Variants of a minibinder against a DUS-like FMN-binding protein

The starting design was a 66-residue minibinder against a DUS-like FMN-binding domain-containing protein from Bilateria. All structures and binding effects described here were predicted by computation, and none was measured.

Target sequence: MPRDGPGGSVSGWARCEDLCPDGSLLQSLPLVFLIMCSFVEYKCYFFFQRWAMAEGYGACLINKPELVRDMVRHVRNQIDNPRFSVSIKIRIHEDLKKTVDLCKKAEATGVSWITVHGRHVEERHQPVHYDAIKVIKESIQIPVVANGDIKTLKDAENVHHLTGADGVMVARGLLANPAMFAGYEETPLKCIQDWVDIALEHGTPFTCFHHHLMYMMERITSKQEKKVFNVLSSTSAVLDYLDHHYGVCS

Starting binder sequence: MSSLRAILDFYVSSRLSRSERERRKLELRLFALLLRRFYKREGIDFRVTIDEDDDELFVRFVVDRS

In silico complex, binder last:
């Protein structure tokens, strides 16, 4: 039974989950504006997030600070554990004043920290607005976690310096390089070896084994190599490929 | 100066079908094992918290860089 932190090493979470279109769990992020603990609270908070996604997903909650306040209060009223952390994840609004107002209201209702994605919901390829994240950090007292386009440890350090953010959130960057927080700029072969070893030890289904490798190898394979790798159809074919092209032992 | 902290949260929703939940739980457990194995060998201070019941899985991976 998951715990929201009753004396164990586990704390309860308000989380955001961002489902990847290809359905891979390893690409899933916490849901935006998620306040969640393991069981009793999922029915109230998780429904809000799902219904918010049906009416406009997490980015649309930027215009509904009262909904965010009510969700946080509900979770706090249902949880008896004072160590339980509650956080929200938001995207900036084109009007930064609205974003700051939401953050101040969330702070006033008792969120433990705020994760800010520095790209507006309608932006796809625009640079992340780290200056907006800096303004938010300067406007509130609780920790701010910066999110958006962080692919390396150096990126995380630069974002910290540019924004004053207390932490970073990484999603696709970690899937594309699980070793990024060890300072590697791309997935090292020993990390791929670890994945192979784990897959063999646990009898991992081919689809799980293969799809995760596609993400881990994203930065170390060419477009032509991806075409070959992505159509491999068995664990043995994948292992032969890794051995032949990278010397990864099975 | 404060250490830079990276926080990575993964959650498998109870709103998914049972078969989809079990597949995603497996993927997340294996990814958590990968992170544990790799970062332990690198000697980097980290924490992985796993909280699971019949319906849901939550994993938190925290790396403190100083």

The binder's first strand made backbone hydrogen bonds with target V168 through R5 and I7, while its A6 and L8 rested against target F181. The binder's helix laid L30, F31, L34 and F38 along a largely hydrophobic target surface including L174, P178, Y184, W195 and I198. Alongside these, binder R37, R41 and E42 formed salt bridges with target E201, D194 and K190, respectively.

The first step was F58E, at a third-strand position with no stable target contact. Predicted affinity was about unchanged, and the start remained the working design. The pose shifted, but the glutamate also found no partner, which may explain why so different a side chain was tolerated.

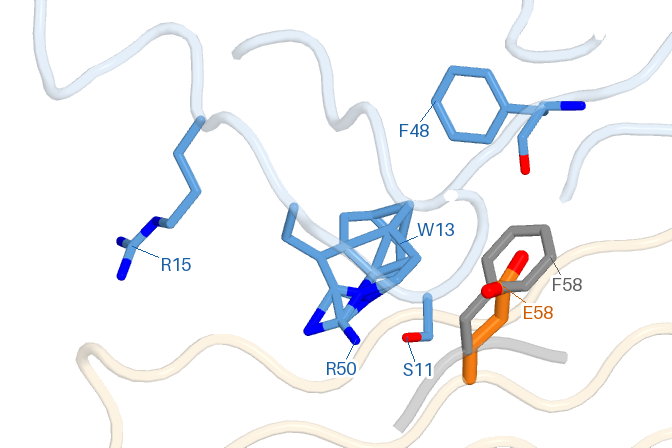
F58E near target W13, R15, F48 and R50, with the old side chain in gray, the new one in orange and target residues in blue. In every panel, a dashed line is a polar contact in that particular model; a bond that most other predictions lack is treated as absent in the text.

Step two combined L30Y/R37E/Y39I in the helix. L30 had touched target W195, H202 and T204, R37 had paired with target E201, and Y39 had hydrogen bonded to the target backbone at P178 and F181. The variant ranked far worse and was dropped. It could not be placed reliably on the target. Crowding by tyrosine, repulsion between glutamate and the target's acidic residues, and loss of the Y39 hydroxyl are all plausible causes, but they could not be separated.

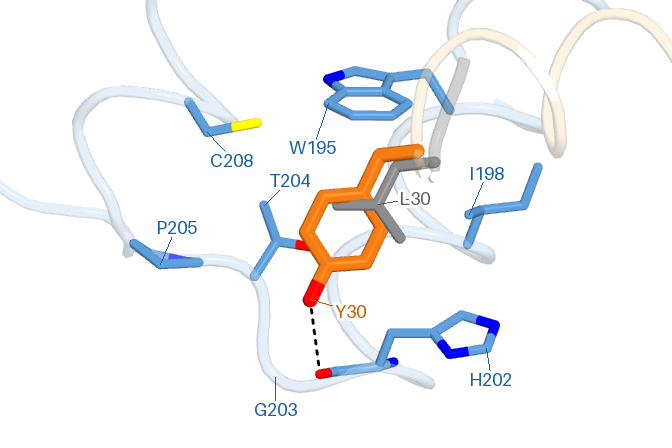
L30Y with target W195, I198, H202 and T204.

Step three was F46L/L57M/R65Y. Neither F46 in a loop nor L57 in the third strand had a lasting target contact, while R65, near the binder's end, lay against target L153. This combination was predicted to strengthen binding and became the working design. L46 and M57 stayed off the interface, whereas Y65 packed against target F181 and hydrogen bonded to its backbone. As the pose shifted, binder I7 gained a backbone bond to target I35, binder F10 reached target L174, and binder L4 left target A156, E157 and H160. The tyrosine offers the most direct explanation, although it was never tested alone.

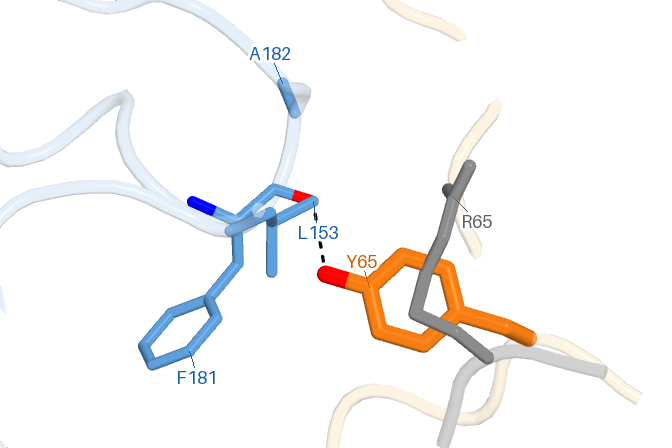
R65Y with target L153, F181 and A182.

Step four introduced R5W/F10V/Y11E in the first strand. In the working design, R5 bonded to the backbone of target F33, and F10 and Y11 touched target L174 and Y42, respectively. The result was a poorer predicted binder and was set aside. W5 lay against target W113, P143 and V145 and made backbone bonds to D166 and V168, and E11 hydrogen bonded to target Y45. However, V10 had no consistent contact, and binder L8 and Y65 both lost their packing against target F181. Those losses may have outweighed the gains.

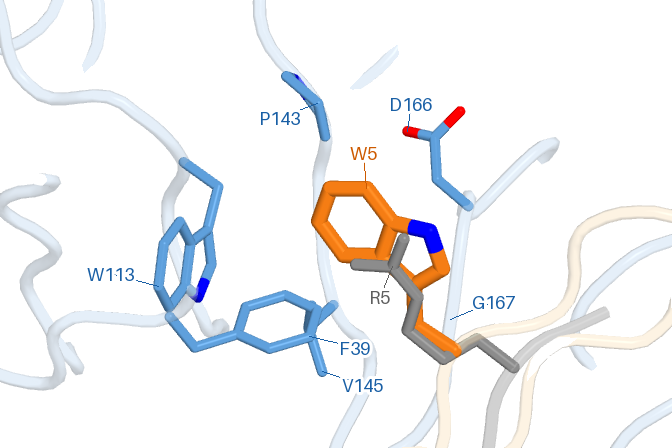
R5W with target W113, P143, V145 and D166, the old binder overlaid on the new pose.

In step five, R60F replaced a third-strand arginine that only grazed target C16. Predicted affinity decreased, so arginine stayed. The phenylalanine merely brushed target I35. The binder's helix added contacts in the shifted pose, but its first strand lost contacts with target I35, L174 and F181, suggesting an indirect cost.

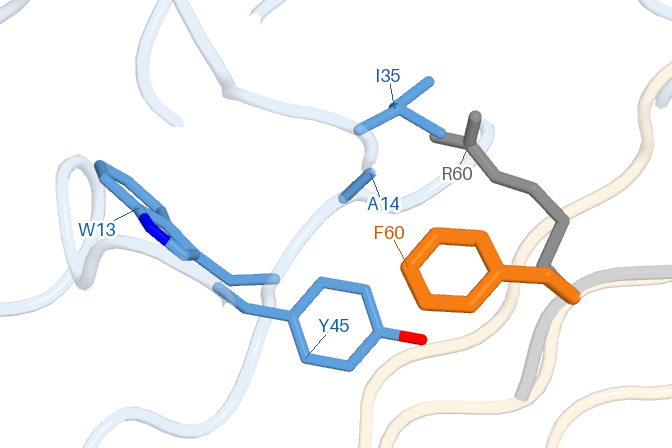
R60F with target W13, A14, I35 and Y45, the old binder overlaid on the new pose.

Step six, L28R, changed a helix residue with no regular partner on the target. It was inferior by the score and was not kept. The arginine had no partner either, and contacts elsewhere were both gained and lost, so the interface gave no clear explanation.

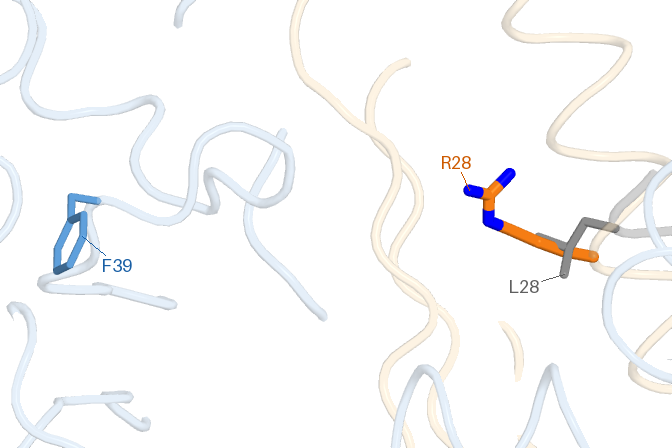
L28R with target F39.

Step seven made L34Y/F38K/R60K. L34 had sat among target P178, C191, D194, W195, I198 and M216, and F38 against target A179, Y184, P188, K190 and C191. R60 had scarcely reached target C16. Predicted affinity decreased sharply, and the mutations were discarded. No trustworthy pose emerged. Tyrosine may have been too large for the leucine's site, and lysine would have replaced an aromatic surface with positive charge beside target K190, but no single mutation could be blamed.

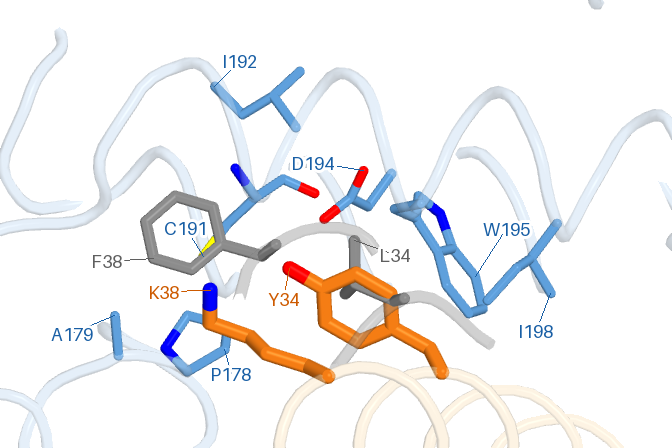
L34Y/F38K with target P178, A179, C191, W195 and I198.

Step eight was I7V/L8K/F58P. I7 had touched target L34 and made backbone bonds to target F33 and I35, L8 had contacted target I35, L174 and F181, and F58 had no persistent contact. The variant ranked worse and was dropped. None of the new residues held a target contact. Lysine probably suited the hydrophobic patch poorly, and proline, lacking a backbone NH, may have disturbed the third strand.

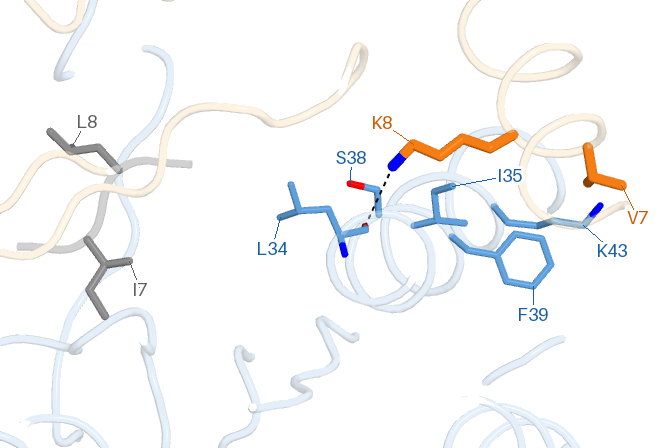
I7V/L8K with target L34, I35, S38 and F39, the old binder overlaid on the new pose.

Step nine tested Y11E alone, removing the ring that lay against target Y42. It was predicted to weaken binding, and tyrosine was retained. The glutamate only skimmed target W13, and binder I7 lost its backbone bond to target I35. Both variants carrying E11 had thus ranked lower, hinting that negative charge was unfavorable here.

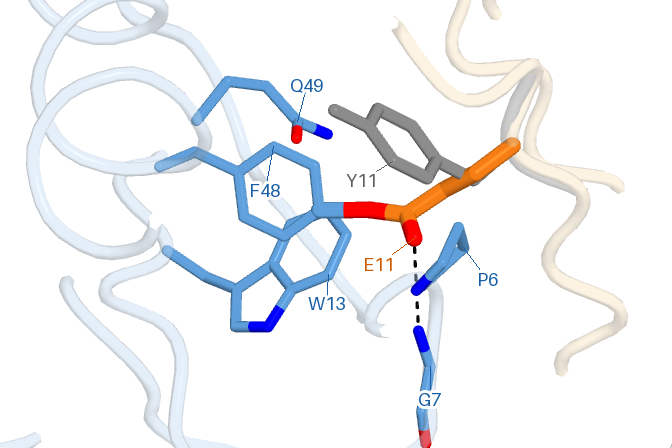
Y11E with target W13, F48 and Q49, the old binder overlaid on the new pose.

In step ten, S13F/R60E/V63R changed a loop serine without a stable contact and two third-strand residues that lightly touched target C16 and F181, respectively. This variant was inferior by the score and was left behind. It adopted a different pose, with F13 and E60 unengaged and R63 just reaching target F181. These sparse contacts did not reveal the cause.

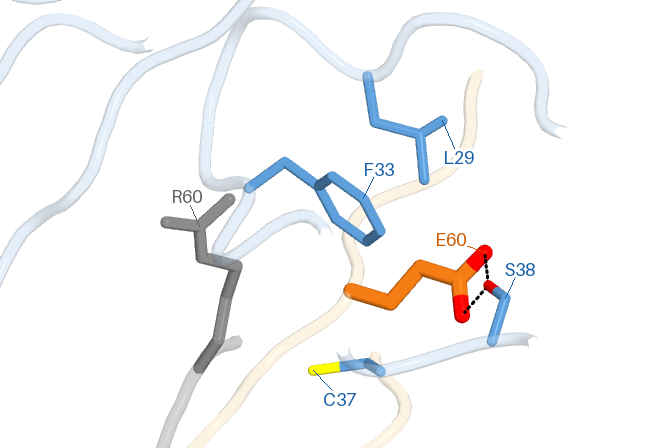
R60E with target L29, F33, C37 and S38, the old binder overlaid on the new pose.

Step eleven, Y11H, returned to the tyrosine beside target Y42. It ranked about level with the working design, which was kept. Histidine made no lasting contact, and the bond from binder I7 to target I35 again disappeared. Those losses alone therefore seemed insufficient to explain the glutamate result, leaving charge as a possible reason.

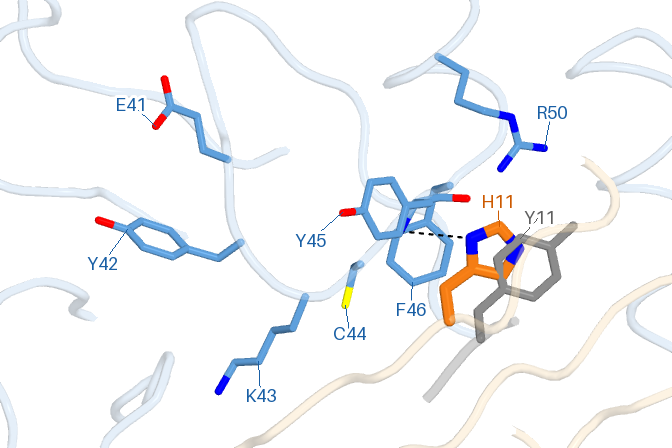
Y11H with target Y42, K43, Y45 and R50.

Step twelve was S2L, in an N-terminal loop position with no regular target contact. Predicted affinity hardly moved, and the mutation was not carried forward. The leucine reached target H160, but binder F10 and L34 lost contact with target L174 and M216, respectively, perhaps cancelling any benefit.

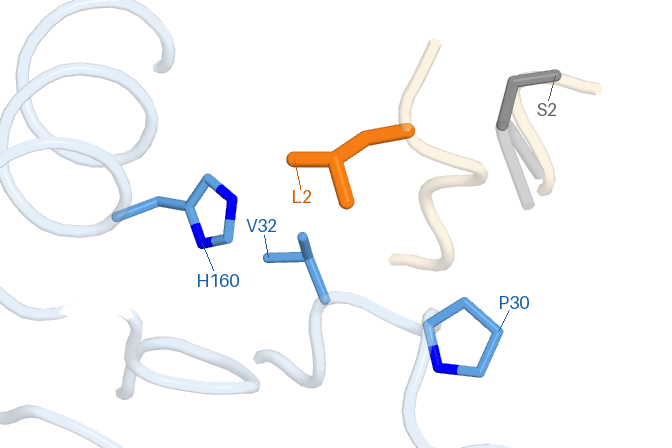
S2L with target P30, V32 and H160.

Step thirteen, R60V, again replaced the arginine at the edge of target C16. The variant was a poorer predicted binder and was dropped. Valine did not engage the target, and the binder's first strand traded its bond to target I35 for bonds to V168. Every variant that replaced R60 had ranked lower, although the arginine hardly met the target. It may have supported the binder's own structure or charge balance.

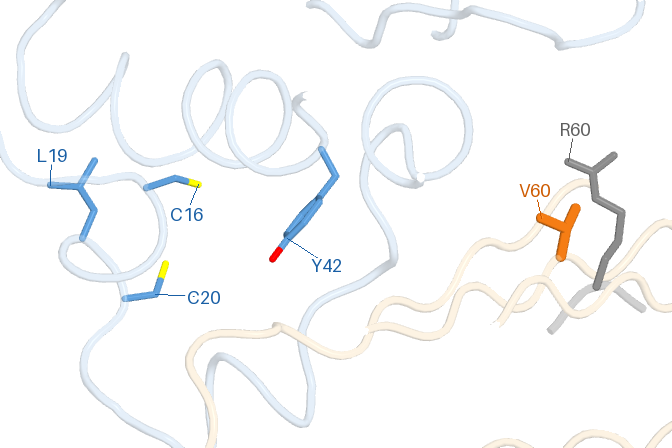
R60V with target C16, L19, C20 and Y42.

In step fourteen, F31Y added a hydroxyl to a helix ring that contacted target L174, P178 and H212. The two designs were comparable by the score, and phenylalanine stayed. Tyrosine hydrogen bonded to the backbone of target L174 but kept its packing only with P178, apparently an even trade.

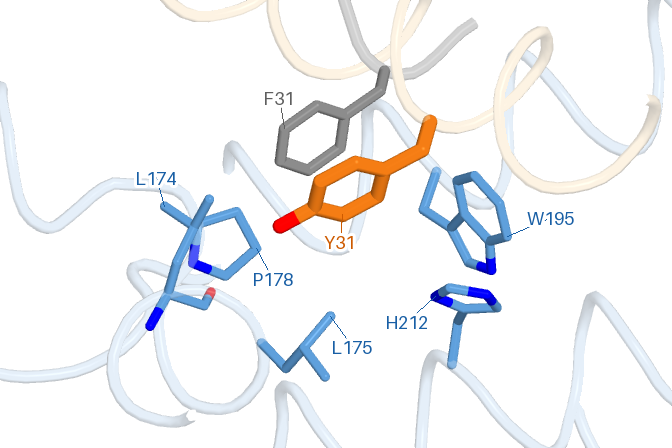
F31Y with target L174, L175, P178 and H212.

Step fifteen, L8A, shortened the first-strand residue that touched target I35, L174 and F181. Predicted affinity increased, and this became the working design. Alanine kept only the F181 contact. The pose shifted so that binder L4 met target A156, H160 and G167, and binder I7 bonded to target V168 and V170, giving up I35. Binder F10 and Y65 lost their packing against target L174 and F181, respectively. The smaller side chain may have let the two strands sit together more comfortably. Pairing with target V168 was evidently not enough by itself, since R60V had also produced it.

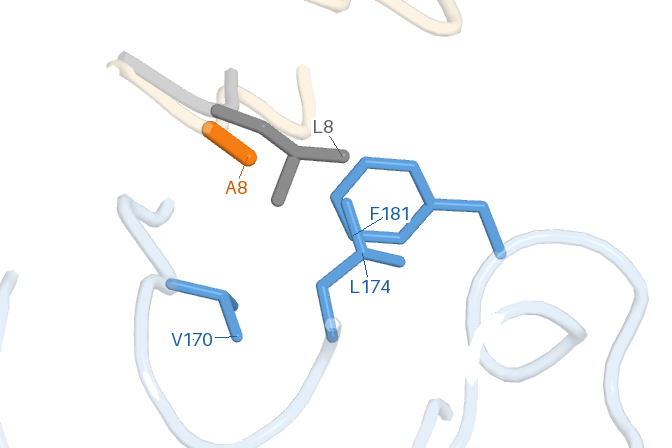
L8A with target V170, L174 and F181, the old binder overlaid on the new pose.

Step sixteen was R5M, at a residue now making backbone bonds to target D166 and V168. It was predicted to leave binding much the same, and arginine was retained. Methionine preserved both bonds, consistent with a position that acted mainly through its backbone.

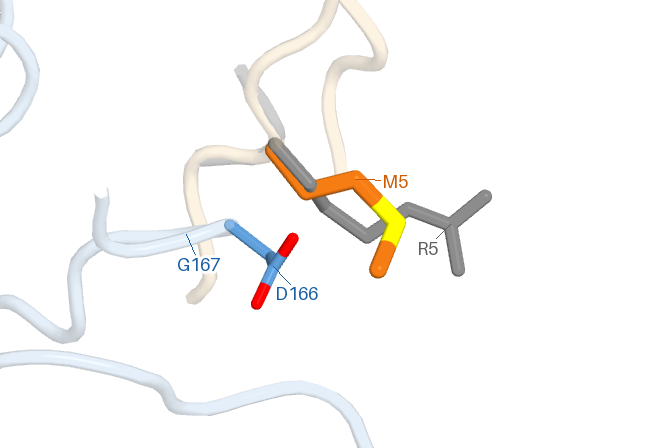
R5M with target D166 and G167.

The best design overall was the one from step fifteen, carrying L8A/F46L/L57M/R65Y. It ranked far better than the start, and its interface was predicted with confidence.

Final binder sequence: MSSLRAIADFYVSSRLSRSERERRKLELRLFALLLRRFYKREGIDLRVTIDEDDDEMFVRFVVDYS

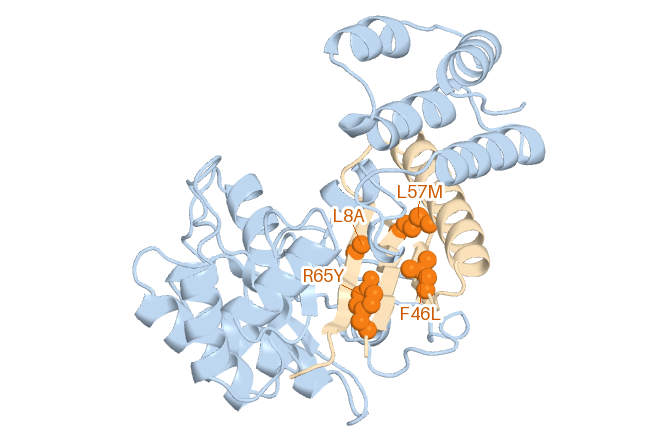
The final complex, with the target in pale blue, the binder in pale orange and side chains that differ from the start as orange spheres.

Against this target, the predictions favored a hydrophobic helix face beside a paired strand. On the helix, binder L30, F31, L34 and F38 covered the surface around target P178, W195 and I198, and binder Y39 hydrogen bonded to the target backbone. Positive residues at binder positions 37 and 41 and a negative one at 42 matched target E201, D194 and K190. The two largest losses came from combined mutations that altered size and charge on this face, although tyrosine was tolerated at 31.

On the first strand, the predictions favored backbone pairing of binder positions 5 and 7 with target D166, V168 and V170, with a small alanine at 8 against target F181. Hydrophobic binder L4 and F10 flanked this stretch, and binder Y65 added contacts with target L153 and F181. Binder positions 2 and 5 accepted leucine and methionine, 11 accepted histidine, and 58 accepted glutamate. The results argued against glutamate at 11, arginine at 28 and replacement of R60, and less certainly against lysine at 8 or proline in the third strand.